The target is CP97 from Pseudomonas: MNIDDDIYVPRLLAEGHLPEGRTLRDYFIAHAPAEPQGWFQPRMPEEPLKKFGGDNGVEYSTFREAKEAGSNSFTQLNVEETENWKREFDKQRYVQWPLAWADAILEARRAATAGKKTPT

The starting binder is a nanobody, numbered sequentially along its chain: EVQLVESGGGLVRAGGSLRLSCAASLRTGDFYRYSFGWFRQDPGKEREFVAAIRGRSSSTSYPDSVKGRFTISKDNARNAVYLQMNNLKPEDTAVYYCAVTDDYSYVEEDYEYWGQGTQVTVSS

Predicted complex (target, then binder):
Amino acid sequence: MNIDDDIYVPRLLAEGHLPEGRTLRDYFIAHAPAEPQGWFQPRMPEEPLKKFGGDNGVEYSTFREAKEAGSNSFTQLNVEETENWKREFDKQRYVQWPLAWADAILEARRAATAGKKTPT
Amino acid sequence: EVQLVESGGGLVRAGGSLRLSCAASLRTGDFYRYSFGWFRQDPGKEREFVAAIRGRSSSTSYPDSVKGRFTISKDNARNAVYLQMNNLKPEDTAVYYCAVTDDYSYVEEDYEYWGQGTQVTVSS
């Protein structure tokens, strides 16, 4: 590894620009920790509620309702919908994490420089 | 297998507050997807649903008897679930149990693992 390359890279990051038109944000995205941290919550549509059906497809809100109506079954009707939402959440947790990480670093960087004028 | 340990119970006067904690023996990377519930039981009675929090979305649910007074929350970094109980009444006296499932529910039969319980006593 060339020592000049090591020294050169930190200075470019401090100015918020990378060679070839890439941004400092792109650099932080690429170097985000692999695992999302506990504070991170991905943006998602509202989690669907489970829907339940009994005999003959009659819908019930609870197991107690189905039992009181004499139903011999109580089955979730929208399994695919709820499982798809969970799979999407797990994907978005990883896809969105590097963006959130980079934004947190950039915000901390802006706060650290708030008391000084920085030449552009 | 998941172990749950409740704490924070005790004796408090009516109108007071308590905060219950539930520590879970889950891996930190897995905790976020698990749903938790709080249930309570008087001797000789069936367990009563008190609060639930969905794992992924962190959305919450409460019965009318505690809505506005009790708040469930989750700390994914600490593998812990909490129940903040405000404006406590003598009828809130019970043993409080934490329970966990990898699927959301307010029905006790759907919860796979349970804590030992912590006593909450509210005096007049």
């Amino acid at each position: 590894m060339n020592i000049d390359d090591d020294i050169y890279v930190p200075r470019l990051l401090a100015e918020g620009h990378l060679p070839e038109g890439r941004t400092l944000r792109d650099y932080f995205i690429a170097h985000a920790p692999a695992e999302p941290q506990g504070w991170f919550q991905p943006r998602m549509p509202e989690e669907p509620l489970k829907k339940f059906g009994g005999d003959n497809g009659v819908e019930y809100s609870t197991f107690r309702e189905a039992k009181e109506a004499g139903s011999n079954s109580f089955t979730q009707l929208n399994v695919e919908e709820t499982e798809n939402w969970k799979r999407e959440f797990d994907k978005q947790r990883y896809v969105q994490w590097p963006l959130a990480w980079a934004d947190a670093i950039l915000e901390a960087r802006r706060a650290a420089t708030a008391g000084k004028k920085t030449p552009t | 297998e998941v172990q749950l340990v409740e704490s924070g119970g005790g004796l408090v006067r009516a109108g007071g507050s308590l905060r219950l904690s539930c520590a879970a023996s889950l891996r930190t990377g897995d905790f976020y997807r698990y749903s938790f519930g709080w249930f309570r039981q008087d001797p000789g009675k069936e367990r009563e649903f008190v609060a639930a929090i969905r794992g992924r979305s962190s959305s919450t649910s409460y019965p009318d008897s505690v809505k506005g007074r009790f708040t469930i929350s989750k700390d994914n970094a600490r593998n812990a679930v909490y129940l903040q109980m405000n404006n406590l009444k003598p009828e809130d006296t019970a043993v409080y149990y934490c329970a966990v499932t990898d699927d959301y529910s307010y029905v006790e039969e759907d919860y796979e693992y349970w804590g030992q319980g912590t006593q909450v006593t509210v005096s007049s």

All structures and effects described here are computed predictions, and none has been confirmed by experiment.

If p.Tyr32Leu/p.Ser57Asp were made in the starting nanobody, binding would probably be severely compromised. Originally, Tyr32 in CDR1 rests on target Phe89 and Arg93 and hydrogen bonds to Asp90, while Ser57 in CDR2 touches target Trp85 and hydrogen bonds to Glu47. The variant has no reliable pose. Leucine cannot make the tyrosine's hydrogen bond, and aspartate may be repelled by Glu47.

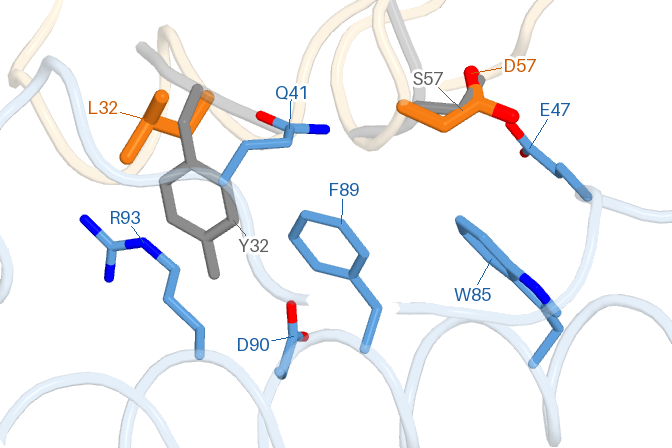
The p.Tyr32Leu/p.Ser57Asp variant overlaid on the earlier pose near target Glu47, Phe89 and Arg93, with old side chains gray, new ones orange and target residues blue. Here and below, any dashes link polar atoms that lie close in one sampled model; the text follows the consensus of the predictions, so the two can differ.

One would expect p.Tyr32Trp/p.Arg56Gln to bind far more weakly than the starting design. Arg56 in CDR2 lies against target Trp85, Lys86 and Phe89 and forms a salt bridge with Asp90. Glutamine gives up that charge and some reach, while tryptophan enlarges position 32. The complex cannot be modelled with confidence, and either edit could be responsible.

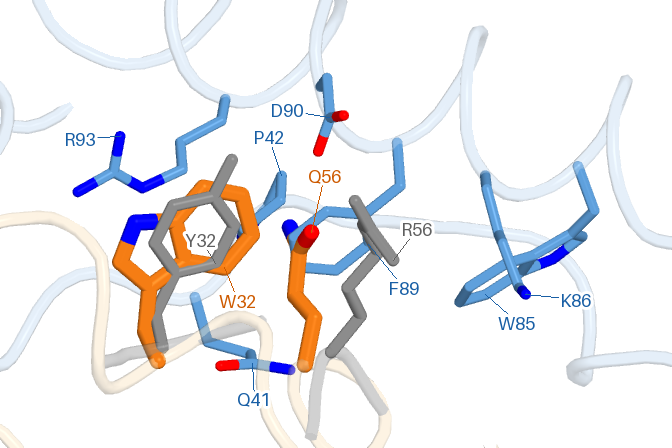
The p.Tyr32Trp/p.Arg56Gln variant overlaid on the earlier pose, with target Trp85, Phe89 and Asp90.

The p.Tyr32Phe/p.Ser57Asn variant probably binds much less strongly. These are modest changes: phenylalanine keeps the ring but lacks the hydroxyl for target Asp90, and asparagine is polar but larger than serine. Still, no dependable pose emerges, which suggests that the starting interface needs at least one of the original side chains.

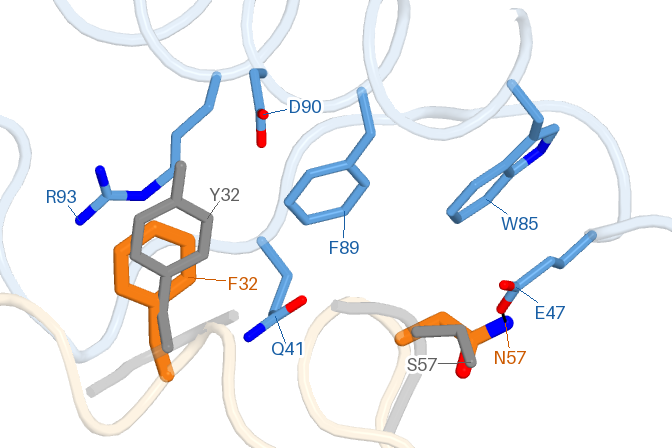
The p.Tyr32Phe/p.Ser57Asn edits beside target Glu47, Trp85 and Asp90.

With p.Tyr32Arg/p.Tyr106Arg in place, predicted binding is far weaker than for the starting design. The edits replace the ring on target Phe89 and Arg93 and the CDR3 ring on target Thr62. The placement becomes uncertain, so one can only infer a cause, such as an arginine at 32 meeting the like charge of Arg93.

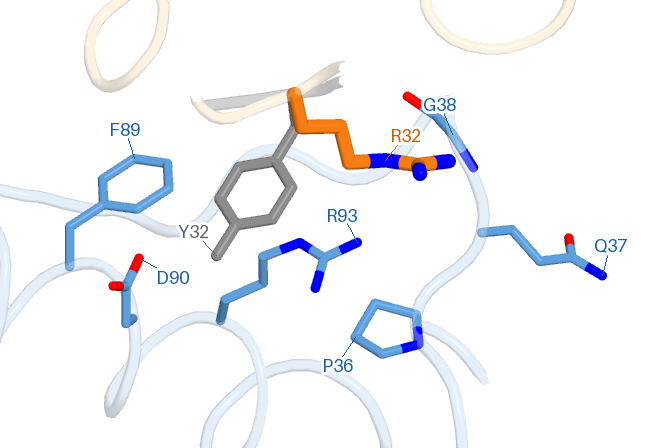
The p.Tyr32Arg edit overlaid on the earlier pose near target Phe89, Asp90 and Arg93.

If p.Arg54Pro/p.Tyr106Asn were made, binding would probably be improved. Arg54 in CDR2 has a salt bridge to target Glu47 and a hydrogen bond to the Pro48 backbone; proline keeps only the packing against Glu47. Asn106 touches target Leu49, where the tyrosine touched Thr62.

The nanobody also shifts. Its Arg56 takes over the Glu47 salt bridge and moves away from the positive target Lys86, and its Ser59 hydrogen bonds to the Glu47 backbone, although Tyr32 lets go of Asp90. This better charge pairing may explain the gain, but neither edit can be credited alone. Both are carried forward in what becomes the working design.

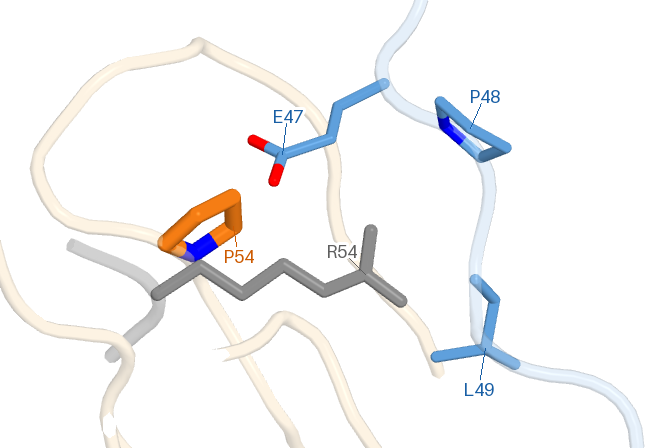
The p.Arg54Pro edit beside target Glu47, Pro48 and Leu49.

One would expect p.Pro54Val/p.Ser58Gln to bind more weakly than the working design. Valine only grazes target Glu47, and glutamine in CDR2 loses the hydrogen bond from Ser58 to target Gln41. The pose shifts again: the binder's Tyr32 recovers Asp90, but Arg56 leaves Glu47 for Lys86 and Ser59 loses its backbone bond. Proline's rigidity may help hold the favored arrangement.

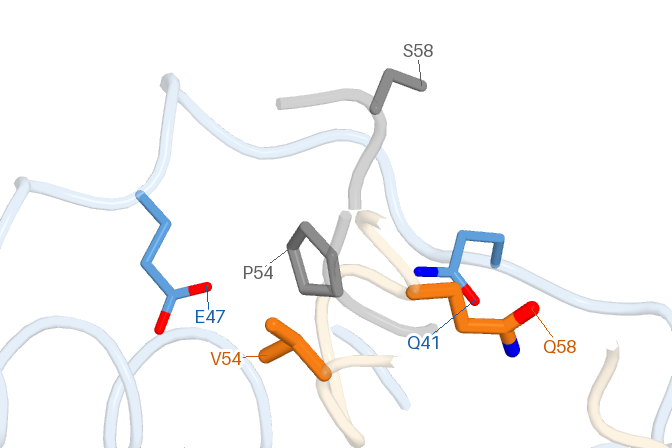
The p.Pro54Val/p.Ser58Gln edits with target Gln41 and Glu47.

The p.Arg56Ser/p.Ser58Leu variant probably binds much less strongly. Ser56 still touches target Trp85 and Phe89 and hydrogen bonds to Gln41 and Glu47, but it cannot form the salt bridge. Leu58 exchanges the Gln41 hydrogen bond for packing on target Met44 and Trp85, and the binder's Ser57 loses its hold on Glu47 and Trp85. The new greasy contacts apparently cannot make up for these losses.

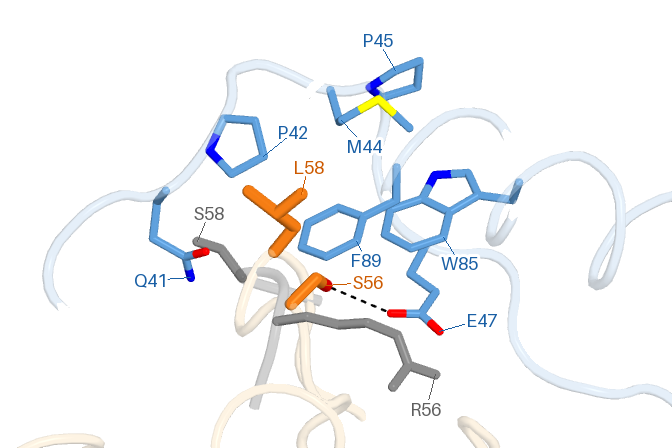
The p.Arg56Ser/p.Ser58Leu edits among target Gln41, Met44, Glu47 and Trp85.

With p.Tyr32Trp/p.Ser105Thr in place, modelled binding is weaker than for the working design. Tryptophan stays on target Phe89 and Arg93 and reaches Gly38, but lacks the hydrogen bond that Tyr32 now makes to Arg93. Thr105 in CDR3 settles against target Lys50, which serine only brushed. Meanwhile the binder's Arg56 loses Glu47 and Asn106 loses Leu49, so the added bulk seems to cost contacts elsewhere.

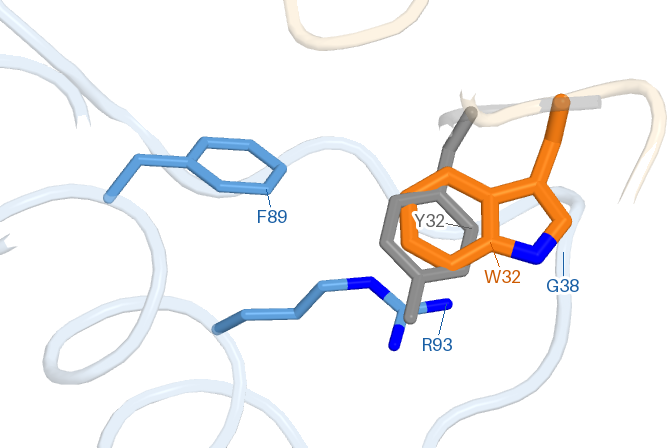
The p.Tyr32Trp edit against target Gly38, Phe89 and Arg93.

If p.Ser58Thr/p.Tyr104Met were made, binding would probably be about the same. Thr58 makes no lasting contact. Met104 in CDR3 gives up the tyrosine's packing on target Glu47 and Pro48, but keeps Leu49 and the main-chain hydrogen bond to Lys50. The binder's Asp102 gains a salt bridge to Lys50, while Tyr32 comes off Phe89 and Arg93. Gains and losses appear to cancel, and the working design stays as it is.

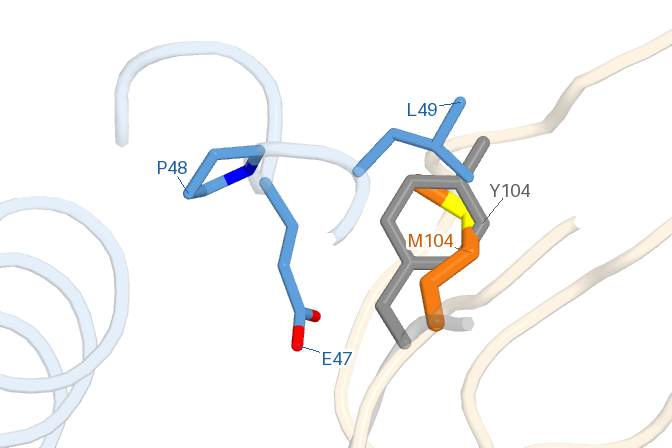
The p.Tyr104Met edit beside target Glu47, Pro48 and Leu49.

One would expect p.Ser58Phe/p.Ser59Asn to bind more weakly than the working design. Phe58 leans on target Gln41 without hydrogen bonding to it. Asn59 preserves the bond to the Glu47 backbone and adds contact with target Glu46. However, the binder's Ser57 no longer hydrogen bonds to Glu47 and Arg56 no longer packs on it, suggesting that larger neighbors disturb this part of CDR2.

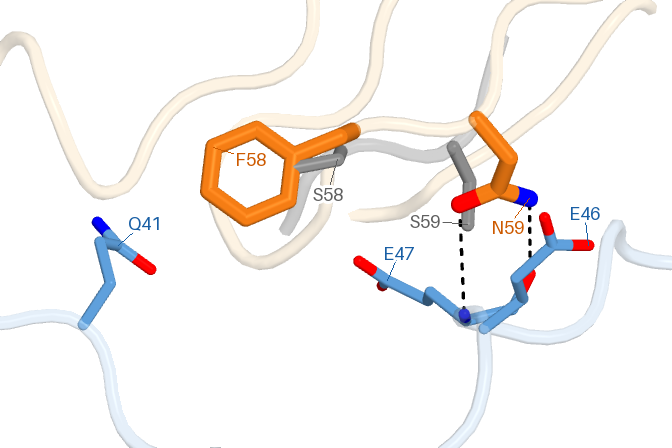
The p.Ser58Phe/p.Ser59Asn edits with target Gln41, Glu46 and Glu47.

The p.Ser59Phe/p.Ser105Ala variant probably binds far less strongly. Phenylalanine puts a large ring with no hydrogen-bonding group where Ser59 meets the backbone of target Glu47. Alanine removes a hydroxyl that is only loosely near target Leu49, Lys50 and Phe52. Position 59 is the likelier culprit, though there is no trustworthy pose to check this against.

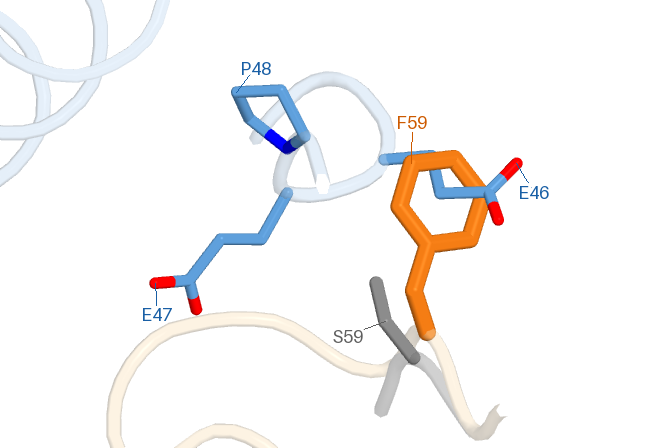
The p.Ser59Phe edit overlaid on the earlier pose near target Glu46, Glu47 and Pro48.

With p.Ser58His/p.Tyr104Trp in place, predicted binding is weaker than for the working design. Histidine hardly reaches target Gln41. Tryptophan retains Glu47, Leu49 and the main-chain bond to Lys50, but loses Pro48. The binder's Pro54 and Arg56 both stop packing on Glu47, perhaps because the larger rings change how the loops close around it.

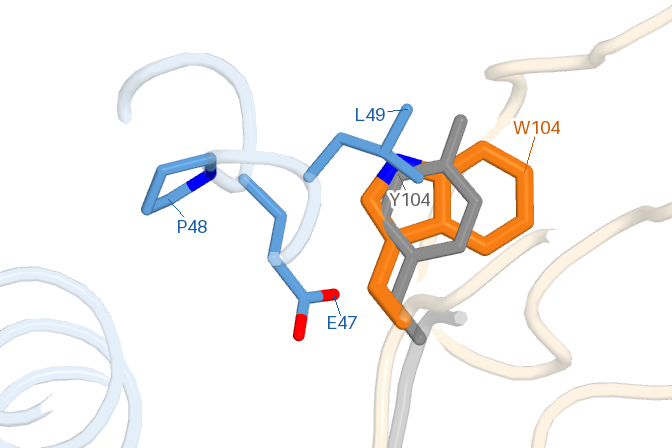
The p.Tyr104Trp edit beside target Glu47, Pro48 and Leu49.

If p.Ser58Gly/p.Asn106Thr were made, binding would probably be badly compromised. Threonine touches target Leu49 just as asparagine does, but glycine loses the Gln41 hydrogen bond. The binder's Ser57 and Ser59 both release Glu47, its Ser61 leaves Leu49, and its Asp103 comes close to the like-charged target Glu83. A more flexible CDR2 could account for the lost hydrogen bonds.

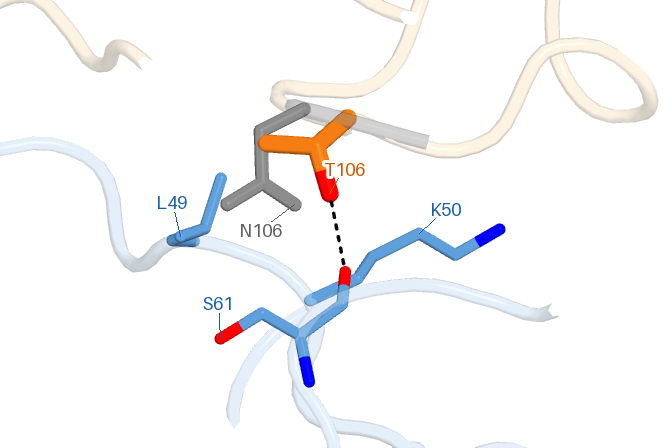
The p.Asn106Thr edit with target Leu49, Lys50 and Ser61.

One would expect p.Ser35Thr/p.Asp103Tyr to bind more tightly than the working design. Position 35 in CDR1 has no stable target contact before or after. Asp103 in CDR3 forms salt bridges with target Lys50 and Lys86; tyrosine gives these up and lies against both lysines, Thr82 and Glu83. The binder's Ser105 and Asp110 also gain packing on Lys50, although its Ser61 leaves Leu49 and Arg56 is again near Lys86.

Lysine's long hydrocarbon stem makes a good surface for a ring, and a neutral side chain avoids repelling Glu83. That points to Tyr103, though an indirect effect of Thr35 cannot be excluded. Both edits join the working design.

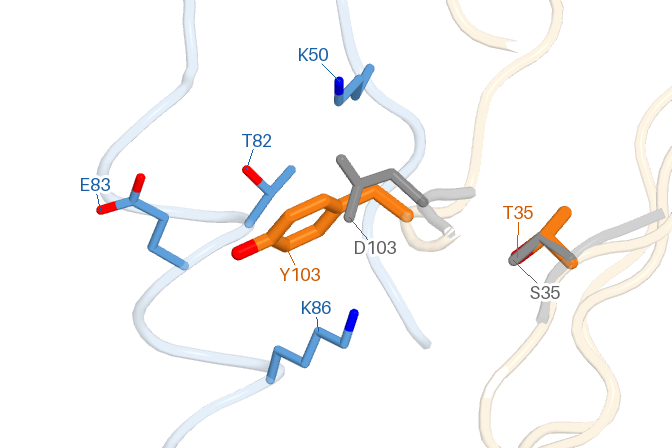
The p.Ser35Thr/p.Asp103Tyr edits, with target Lys50, Thr82, Glu83 and Lys86.

The p.Tyr32Arg/p.Ser57Phe variant probably binds much less strongly, and it has no convincing pose. Arginine would bring positive charge to target Arg93, where Tyr32 packs and hydrogen bonds. Phenylalanine cannot replace the bond from Ser57 to target Glu47 and may be too bulky there.

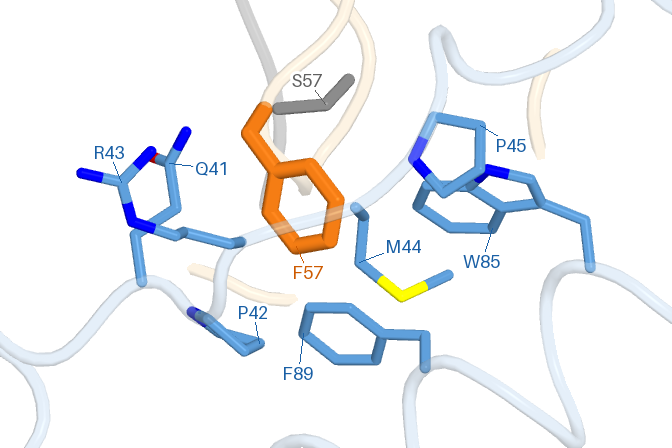
The p.Ser57Phe edit overlaid on the earlier pose near target Gln41, Met44 and Trp85.

With p.Arg56Gly/p.Asp110Met in place, computed binding is far weaker than for the working design. Glycine removes the side chain that lies on target Trp85 and Phe89 and pairs with Glu47. Methionine removes the CDR3 charge that pairs with target Lys50 beside Phe52. Losing salt bridges in both loops plausibly explains why no clear binding mode remains.

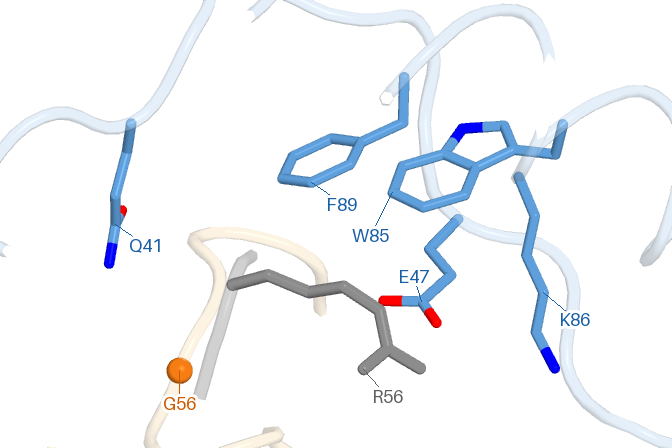
The p.Arg56Gly edit near target Glu47, Trp85, Lys86 and Phe89.

If p.Tyr104His/p.Ser105Trp were made, binding would probably be greatly compromised. Histidine offers a smaller, more polar ring to target Glu47 and Leu49, and tryptophan goes where a small serine fits against Lys50. Crowding could break the main-chain bond from position 104 to Lys50, but the pose is too uncertain to tell.

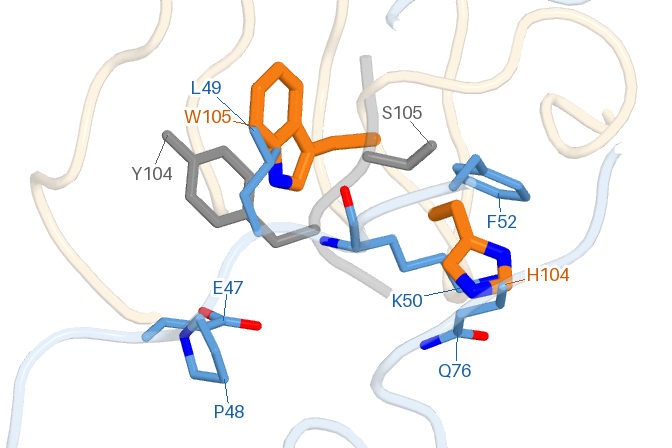
The p.Tyr104His/p.Ser105Trp variant overlaid on the earlier pose, with target Glu47, Leu49, Lys50 and Phe52.

One would expect p.Pro54Asp/p.Asp102Asn to bind far more weakly than the working design. Aspartate replaces a rigid, neutral contact on target Glu47 with a like charge, while asparagine neutralizes a CDR3 residue at the fringe of target Lys86. Repulsion from Glu47 is a reasonable guess, as this variant cannot be placed reliably either.

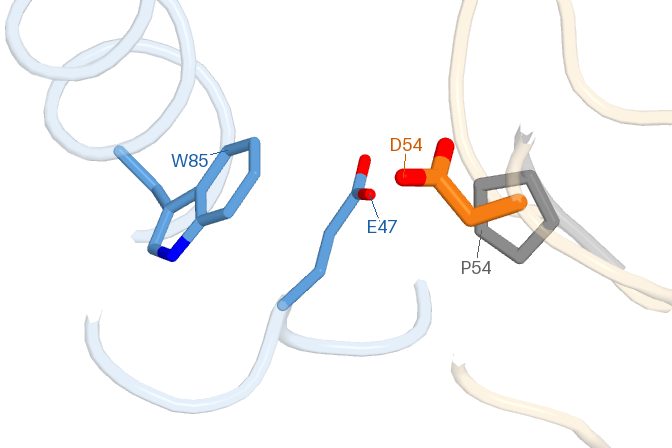
The p.Pro54Asp edit overlaid on the earlier pose near target Glu47 and Trp85.

The best design overall carries p.Ser35Thr/p.Arg54Pro/p.Asp103Tyr/p.Tyr106Asn. It is predicted to bind far better than the starting nanobody, and its interface is modelled with confidence.

Its sequence is: EVQLVESGGGLVRAGGSLRLSCAASLRTGDFYRYTFGWFRQDPGKEREFVAAIPGRSSSTSYPDSVKGRFTISKDNARNAVYLQMNNLKPEDTAVYYCAVTDYYSNVEEDYEYWGQGTQVTVSS

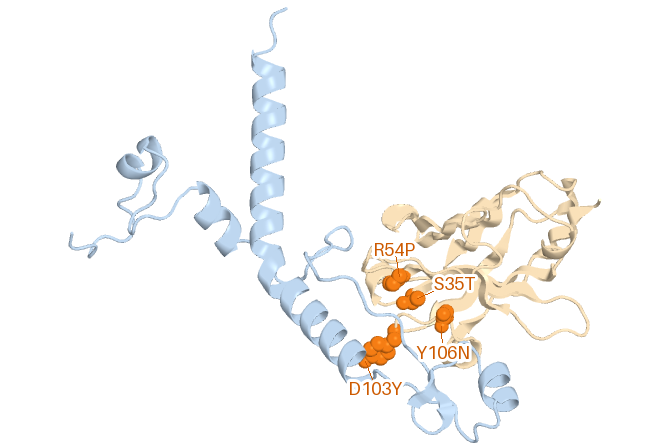
The whole final complex, with the target pale blue, the binder pale orange and side chains that differ from the start as orange spheres.

The predictions favor a binder that grips the target loop from Glu47 to Phe52 and the helical face from Thr82 to Arg93. Around Glu47, they favor proline at binder position 54, a small hydrogen-bonding serine at 57, and arginine at 56, which supplies the salt bridge while lying on Trp85 and Phe89. Serine remains the preferred residue at 58 and 59. At 32, tyrosine suits target Phe89 and Arg93 by offering both a ring and a hydroxyl.

In CDR3, the models favor surrounding target Lys50 with a ring at 103 that also covers the helix, a main-chain hydrogen bond from 104, a small side chain at 105 and a negative charge at 110. The binder's Tyr104 and Asn106 cover Leu49, with methionine apparently tolerable at 104, and its Val107 meets target Phe52 and Phe74. From the framework, binder Glu46 pairs with target Arg64 and Asn76 hydrogen bonds to the target's Gly38 backbone, though neither position was varied.

Since every variant pairs two edits, the cautions are inferences. The predictions argue against acidic residues facing Glu47, positive charge facing Arg93, removal of the binder's Arg56, bulk or glycine in its 57 to 59 stretch, and extra packing that comes at the expense of the polar contacts to Glu47.